# Reading an antibody interface on acyl carrier protein

An aspartate in a loop of the target, acyl carrier protein from Bacillota, sits where the heavy (VH) and light (VL) variable domains of an antibody Fv meet. Around it lies a largely acidic surface with a few exposed hydrophobic side chains.

Target sequence: MTEEVILEKIIALIKKQRSRIDFDITEKTALKDDLGVDSIELVEFVINIEDEFGIDIPDEDVDGMVSMGDMLNYLVKRLNQS

Starting Fv: VH: QVQLQESGPGLVKPSETLSLTCTVSGFSDDNPSWHWVRQAPGKGLEWLGVIEPGDYITYNTPFTSRLTISVDTSKNQFSLKLSSVTAADTAVYYCARRGPGFQMHWGQGTLVTVSS VL: EIVLTQSPDFQSVTPKEKVTITCRASQSITIRLHWYQQKPDQSPKLLIKHASTLMSGIPSRFSGSGSGTDFTLTINSLEAEDAATYYCQQNLRSPLTFGQGTKLEIK

The predicted pose of the binder on its target:
């Protein structure tokens, strides 16, 4: 699965969770500062990611994520490991 | 509909390797995760390990030195090998598939008895 | 390792009664708690994902609640076919763990 497809799926999940986003979402977009994702919404987002890609994301892997790019890089690694 | 079927020897001698195959039919998704779970007679469920998309493998801690799981997508098969078995490894072994939306499909289970 | 402790271990119940089963986690697991039903000689069946989301095809008499460490499975009006063992399971942290099970029998 390519990085571009993963990013498209992540953006779609954010838009589904946050029905009214009127700016472009990029890998530099901050999860909290730009999207207003609080800790409850972050849990929901991670759960939606787990459901979309069929993986379990351990809590310790989430702790360091600040931006969309952090999540994207993590998923590229998890979904394309050989 | 996705269907899973475990197969392998029902009797394994102590110290030998337990080897099971899960045959999968009716694929509907490209990238599910594949789990092995076991249940000793009269006991609860015990998770053994998973292969996630991208061949990301995680084993339950007591099994890290003895357990190998693998997928052969060309044969639609998901396999388990557990080395150096003892009577404590006697259980019903289940394969399970997790797809999008937490859709679960379980095999019927196969009893493996470890006995001389 | 996250330990899930269910209560009770066993309950004998009358049809049409409300049944409550609890699951307590040794640390917060957010809502990453799932409920399974297992009838004798059958594989487990997922009833509820993420603490409270009922899976498609599961009767509406089943419901789940809770977050963090304390979770509840409720059967509002017990049917005879609900006699089974119920397991909670968490996926916040590896290894994935199950509760010890709660066996329900019909009086």
């Amino acid at each position: 699965m390519t990085e571009e497809v993963i990013l498209e799926k992540i953006i779609a999940l954010i838009k589904k969770q946050r029905s009214r986003i009127d700016f472009d979402i990029t890998e530099k977009t901050a999860l909290k500062d730009d999207l207003g994702v609080d800790s409850i919404e972050l849990v929901e987002f991670v759960i939606n990611i787990e459901d979309e890609f069929g993986i379990d994301i351990p809590d310790e892997d989430v702790d360091g994520m600040v931006s969309m790019g952090d999540m994207l890089n993590y998923l590229v690694k998890r979904l394309n490991q050989s | 509909q996705v269907q899973l079927q475990e197969s392998g020897p029902g009797l394994v001698k102590p110290s030998e390797t337990l080897s099971l195959t899960c045959t999968v039919s009716g694929f509907s998704d490209d990238n599910p995760s594949w789990h092995w779970v076991r249940q000793a007679p009269g006991k609860g469920l015990e998770w053994l390990g998973v292969i996630e998309p991208g061949d990301y493998i995680t084993y339950n801690t007591p099994f890290t030195s003895r357990l190998t799981i693998s997928v052969d997508t060309s044969k639609n098969q998901f396999s388990l090998k557990l080395s150096s078995v003892t009577a404590a490894d006697t259980a019903v072994y289940y394969c399970a598939r997790r797809g999008p939306g937490f859709q679960m499909h379980w095999g019927q289970g196969t009893l493996v008895t470890v006995s001389s | 390792e996250i330990v899930l402790t269910q209560s009770p271990d066993f309950q004998s119940v009358t049809p049409k009664e409300k049944v409550t089963i609890t699951c307590r986690a040794s640390q917060s697991i957010t809502i990453r708690l799932h409920w399974y039903q297992q009838k004798p000689d059958q594989s487990p069946k997922l009833l509820i994902k993420h603490a409270s989301t009922l899976m498609s095809g599961i009767p509406s008499r089943f419901s789940g609640s809770g977050s963090g460490t304390d979770f509840t499975l409720t059967i509002n009006s017990l049917e005879a076919e609900d006699a089974a063992t119920y397991y909670c399971q968490q996926n916040l942290r590896s290894p994935l763990t199950f509760g010890q099970g709660t066996k329900l029998e019909i009086k």

All structures and binding outcomes here are computational estimates, and none has been measured. Numbering runs sequentially along each chain. Antibody residues always carry a VH or VL label, and unlabelled residues belong to the target. Each step compares one mutation with the parent sequence, the best design up to that point.

## CDR-H3 beside the target's Glu52

In step 1, arginine in place of VH Pro100 is predicted to be deleterious. The proline only grazes the target's Asp51 and Glu52, so a positive side chain looks like a natural partner. Yet the arginine variant cannot be placed reliably on the target, which suggests that complementary charge alone is insufficient here.

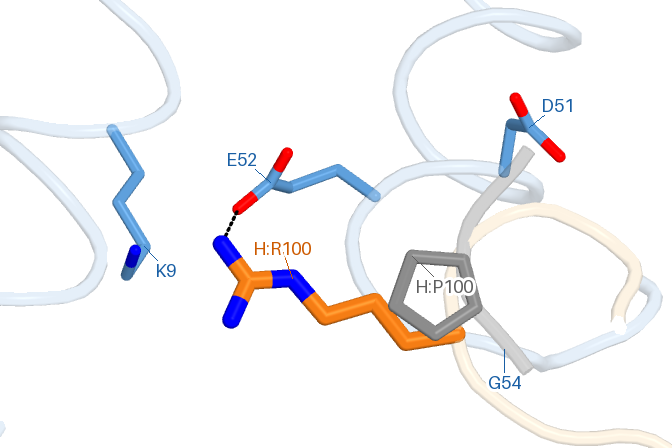
Arginine (orange) in place of VH Pro100 (gray), with target Lys9, Asp51, Glu52 and Gly54 in blue. Here and below, any dashes link polar atoms that lie close in one sampled model; only those that persist from model to model count as bonds in the text.

Step 2, lysine in place of VH Pro100, is predicted to be neutral. The lysine lies against Glu52 and forms a salt bridge with it, but also approaches the positive Lys9. Elsewhere, VH Ser33 loses its hydrogen bond to the Gly54 backbone, and Asp59 loses its backbone hydrogen bond with VL Leu92 and its salt bridge with VL Arg93. Gains and losses plausibly cancel, and the parent sequence keeps proline.

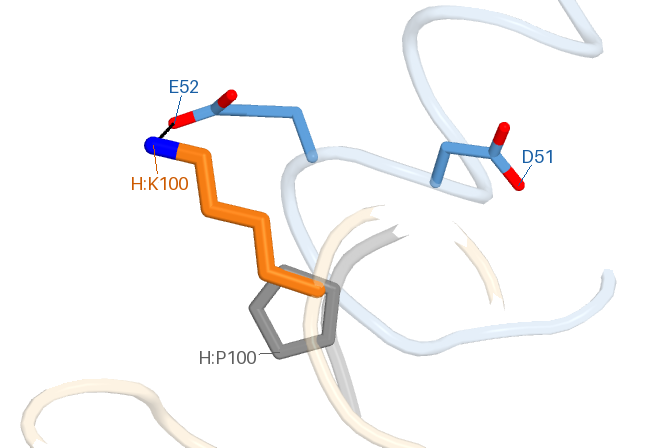
Lysine in place of VH Pro100, with target Asp51 and Glu52.

## CDR-H2 and the target's C-terminal end

Glycine in place of VH Asp55, in step 3, is predicted to be beneficial and enters the parent sequence. Either residue merely brushes Gln81, so the contact changes lie elsewhere. VL Arg32 gains a salt bridge with Asp59, while VH Tyr56 stops resting on Arg78, and the hydrogen bonds from VH Ser33 to Gly54 and VL Leu92 to Asp59 disappear. These shifts do not clearly explain the gain. Removing a negative charge may ease the approach to an acidic protein, or glycine may let the loop relax.

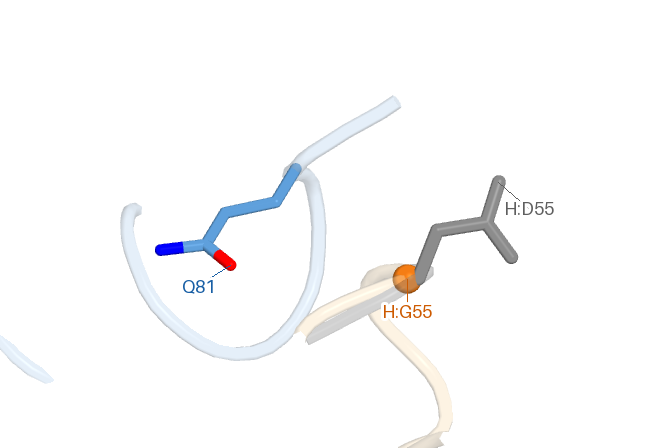
Glycine in place of VH Asp55, with target Gln81.

## CDR-L1 and CDR-H3 along the target helix

Step 4 puts isoleucine in place of VL Arg32 and is predicted to be strongly deleterious. This CDR-L1 arginine packs against Ile47 while forming salt bridges with Glu50 and Asp59. Isoleucine could offer hydrophobic contact but no charge, and the variant yields no dependable model of the complex. Arginine stays.

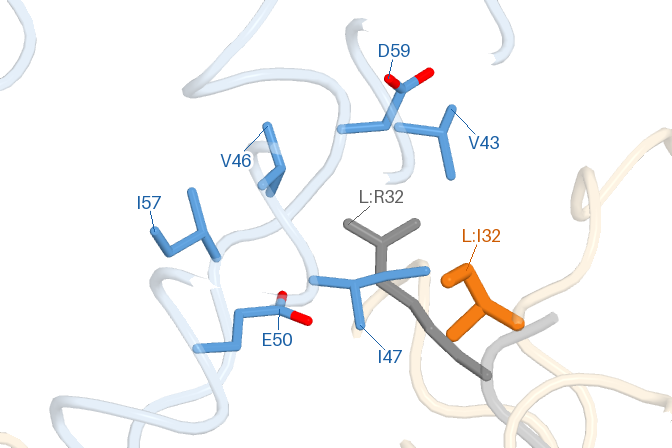
Isoleucine in place of VL Arg32, with target residues including Ile47, Glu50 and Asp59.

For lysine in place of VH Phe102, step 5, the prediction is also strongly deleterious. This CDR-H3 residue hydrogen-bonds to Asp51 through its backbone, which lysine could do in principle, yet the variant has no well-defined binding mode. The contact does not explain the loss, though the ring may help hold the loop in shape.

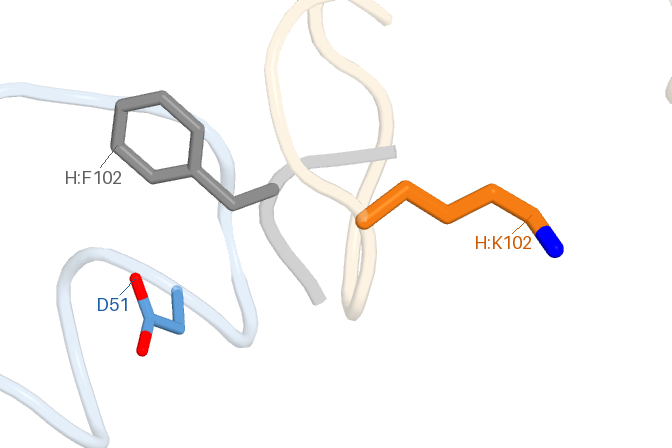
Lysine in place of VH Phe102, with target Asp51.

In step 6, histidine in place of VL Arg32 is predicted to be strongly deleterious. No trustworthy arrangement replaces the arginine's packing and salt bridges. Histidine is polar, but shorter and mostly uncharged at neutral pH. Together with the isoleucine result, this suggests that the position needs reach and positive charge.

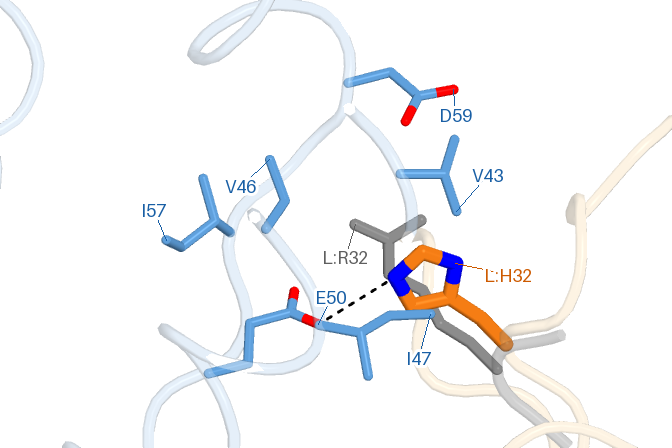
Histidine in place of VL Arg32, with target residues including Ile47, Glu50 and Asp59.

Tyrosine in place of VH Pro100 is predicted to be deleterious in step 7. Proline's light touch on Asp51 and Glu52 gives way to an uncertain placement of the Fv, and the parent sequence is unchanged. Tyrosine and arginine both end in broad, flat groups, which may fit here less easily than compact proline or slender lysine.

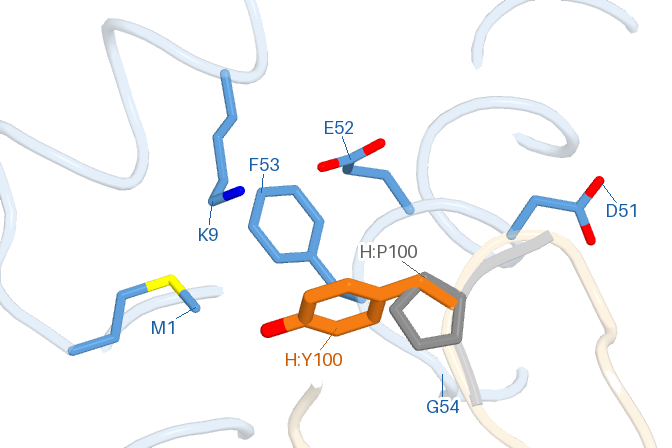
Tyrosine in place of VH Pro100, with target residues including Lys9, Asp51 and Glu52.

## CDR-L3 at the target's Asp59

Step 8, tyrosine in place of VL Leu92, is predicted to be beneficial and is carried forward. Leucine only skims Pro58 and Asp59, whereas tyrosine packs against Asp59 and hydrogen-bonds to it. A ring bearing a hydroxyl probably suits this acidic residue better than a purely aliphatic side chain. VL Arg32 gives up its salt bridge with Asp59, but a close approach of like charges between VH Glu52 and the target's Asp56 also disappears, which may help.

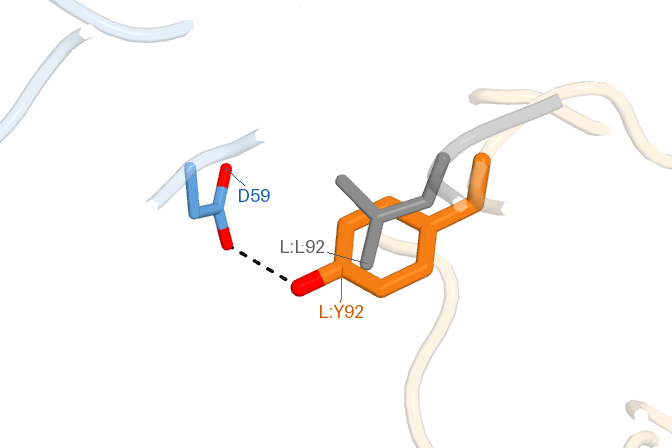
Tyrosine in place of VL Leu92, with target Asp59.

With threonine in place of VL Tyr92, step 9 is predicted to be deleterious. Like leucine, threonine hardly reaches Pro58 and Asp59. VL Arg32 recovers its bridge to Asp59, and VH Glu52 gains a hydrogen bond to the Asp56 backbone, but it again sits near that residue's charge, and VH Pro53 loses its packing on Gly54. A hydroxyl on a short side chain seems a poor substitute for tyrosine, which remains.

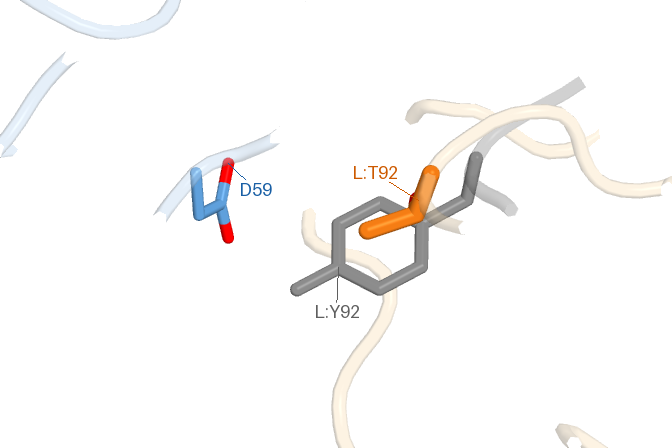
Threonine in place of VL Tyr92, with target Asp59.

## Polar contacts of the VL framework and CDR-L3

Glutamate in place of VL Lys49, in step 10, is predicted to be strongly deleterious. Although it belongs to the framework, the lysine forms a salt bridge with Asp51. Reversing the charge would set one carboxylate against another, a likely reason why no convincing complex emerges.

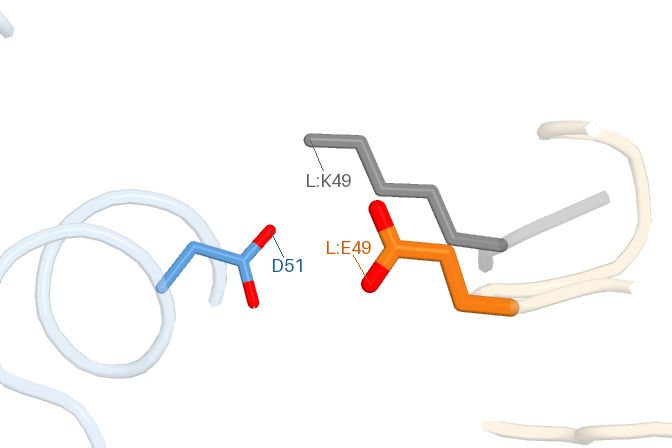
Glutamate in place of VL Lys49, with target Asp51.

Step 11 brings leucine in place of VL Asn91, and the predicted effect is again strongly deleterious. The asparagine both packs against and hydrogen-bonds to Asp56, the loop aspartate where the domains meet. Leucine is similar in size, but its variant cannot be positioned with confidence. It may cover the carboxylate without supplying a polar partner.

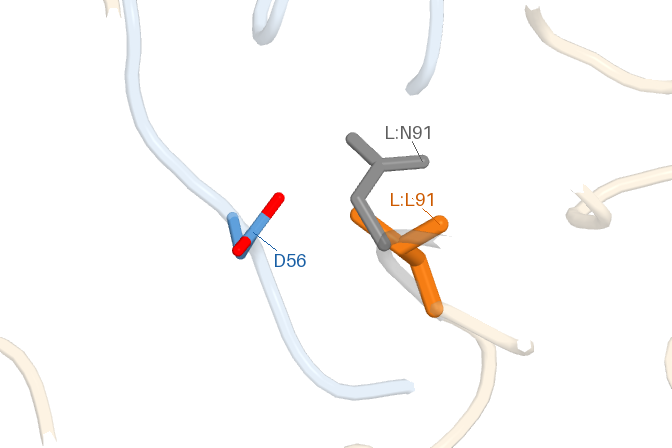
Leucine in place of VL Asn91, with target Asp56.

## The CDR3 loops across the acidic patch

In step 12, asparagine in place of VH Phe102 is predicted to be strongly deleterious. The parent's backbone hydrogen bond to Asp51 cannot be traced in the variant, whose placement is unresolved. Both a charged and a neutral polar replacement fare badly, consistent with a structural role for phenylalanine, although the target contacts do not establish one.

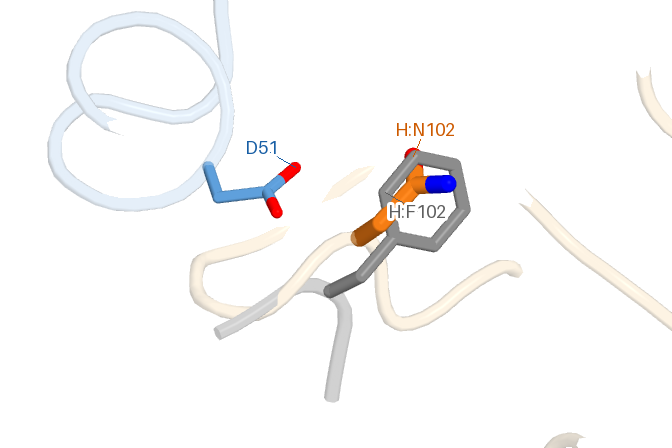
Asparagine in place of VH Phe102, with target Asp51.

Lysine in place of VL Arg93 is predicted to be neutral in step 13. Arginine forms a salt bridge with Glu60, whereas lysine makes no persistent contact with the target. That particular bridge therefore seems dispensable, at least while the positive charge is preserved. The parent sequence retains arginine.

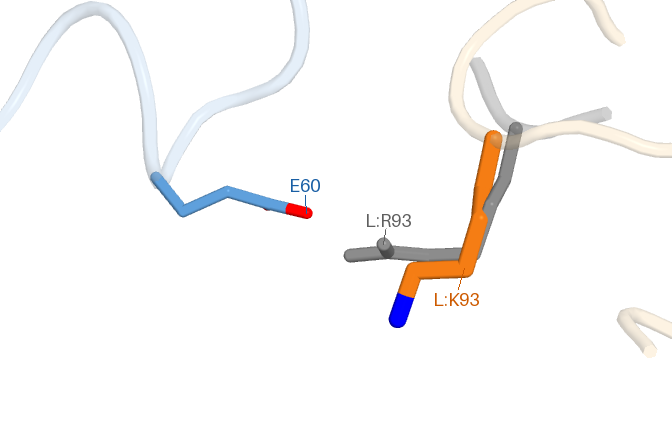
Lysine in place of VL Arg93, with target Glu60.

Step 14 returns to lysine in place of VH Pro100, which is now predicted to be beneficial and is kept. As in step 2, proline's glancing contacts give way to packing and a salt bridge with Glu52, close to Lys9. This time the parent sequence carries VH Gly55 and VL Tyr92 and already lacks the contacts that lysine cost before. The same local gain may thus come without a penalty, illustrating how a mutation's effect can depend on its background.

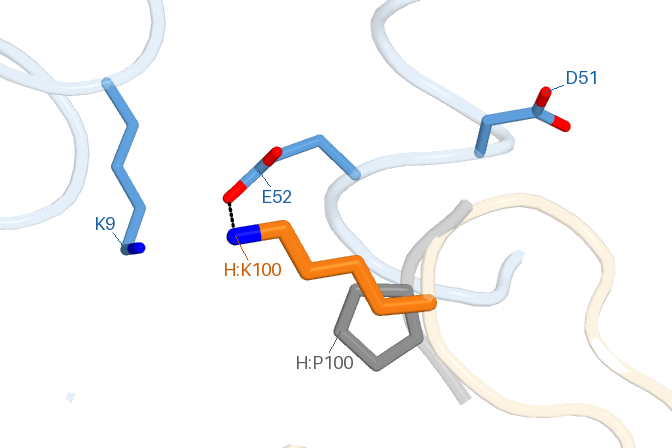
Lysine in place of VH Pro100, with target Lys9, Asp51 and Glu52.

Asparagine in place of VH Arg98, step 15, is predicted to be strongly deleterious. The CDR-H3 arginine forms a salt bridge with Asp56, and the variant has no reliably modelled orientation. Shorter and uncharged, asparagine probably cannot replace that pairing, and arginine stays.

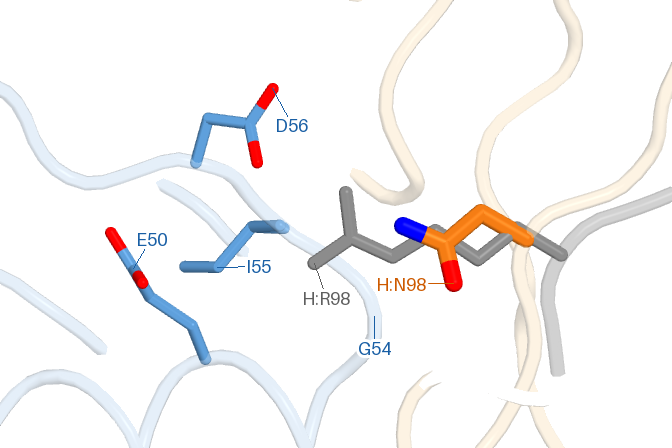
Asparagine in place of VH Arg98, with target Glu50, Gly54, Ile55 and Asp56.

## The whole interface

The best design comes from step 14. It combines glycine in place of VH Asp55, lysine in place of VH Pro100 and tyrosine in place of VL Leu92. Its predicted binding is far better than that of the starting Fv, and its interface is modelled with moderate confidence.

Final Fv: VH: QVQLQESGPGLVKPSETLSLTCTVSGFSDDNPSWHWVRQAPGKGLEWLGVIEPGGYITYNTPFTSRLTISVDTSKNQFSLKLSSVTAADTAVYYCARRGKGFQMHWGQGTLVTVSS VL: EIVLTQSPDFQSVTPKEKVTITCRASQSITIRLHWYQQKPDQSPKLLIKHASTLMSGIPSRFSGSGSGTDFTLTINSLEAEDAATYYCQQNYRSPLTFGQGTKLEIK

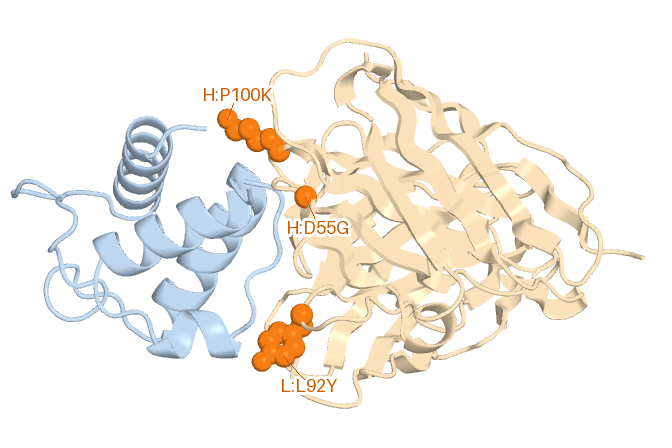
The final complex, with the target in pale blue, the Fv in pale orange and side chains that differ from the start as orange spheres.

The predictions favor well-placed positive side chains facing the target's carboxylates: VL Arg32 at Glu50, VL Lys49 at Asp51, VH Arg98 at Asp56 and, in a suitable background, VH Lys100 at Glu52. They also favor side chains that both pack and hydrogen-bond, namely VL Asn91 at Asp56 and VL Tyr92 at Asp59. Phenylalanine is preferred at VH position 102, and glycine over aspartate at VH position 55. VL Thr30, VL Ile31 and VL His50 cover the hydrophobic Val43 and Ile47, though no step tests them.

The changes to avoid, on these predictions, are removing or reversing the charge at VL Arg32, VL Lys49 or VH Arg98, making VL Asn91 hydrophobic, shortening VL Tyr92, making VH Phe102 polar, and putting a broad side chain at VH position 100. Positive charge appears to help only where the side chain carrying it also fits.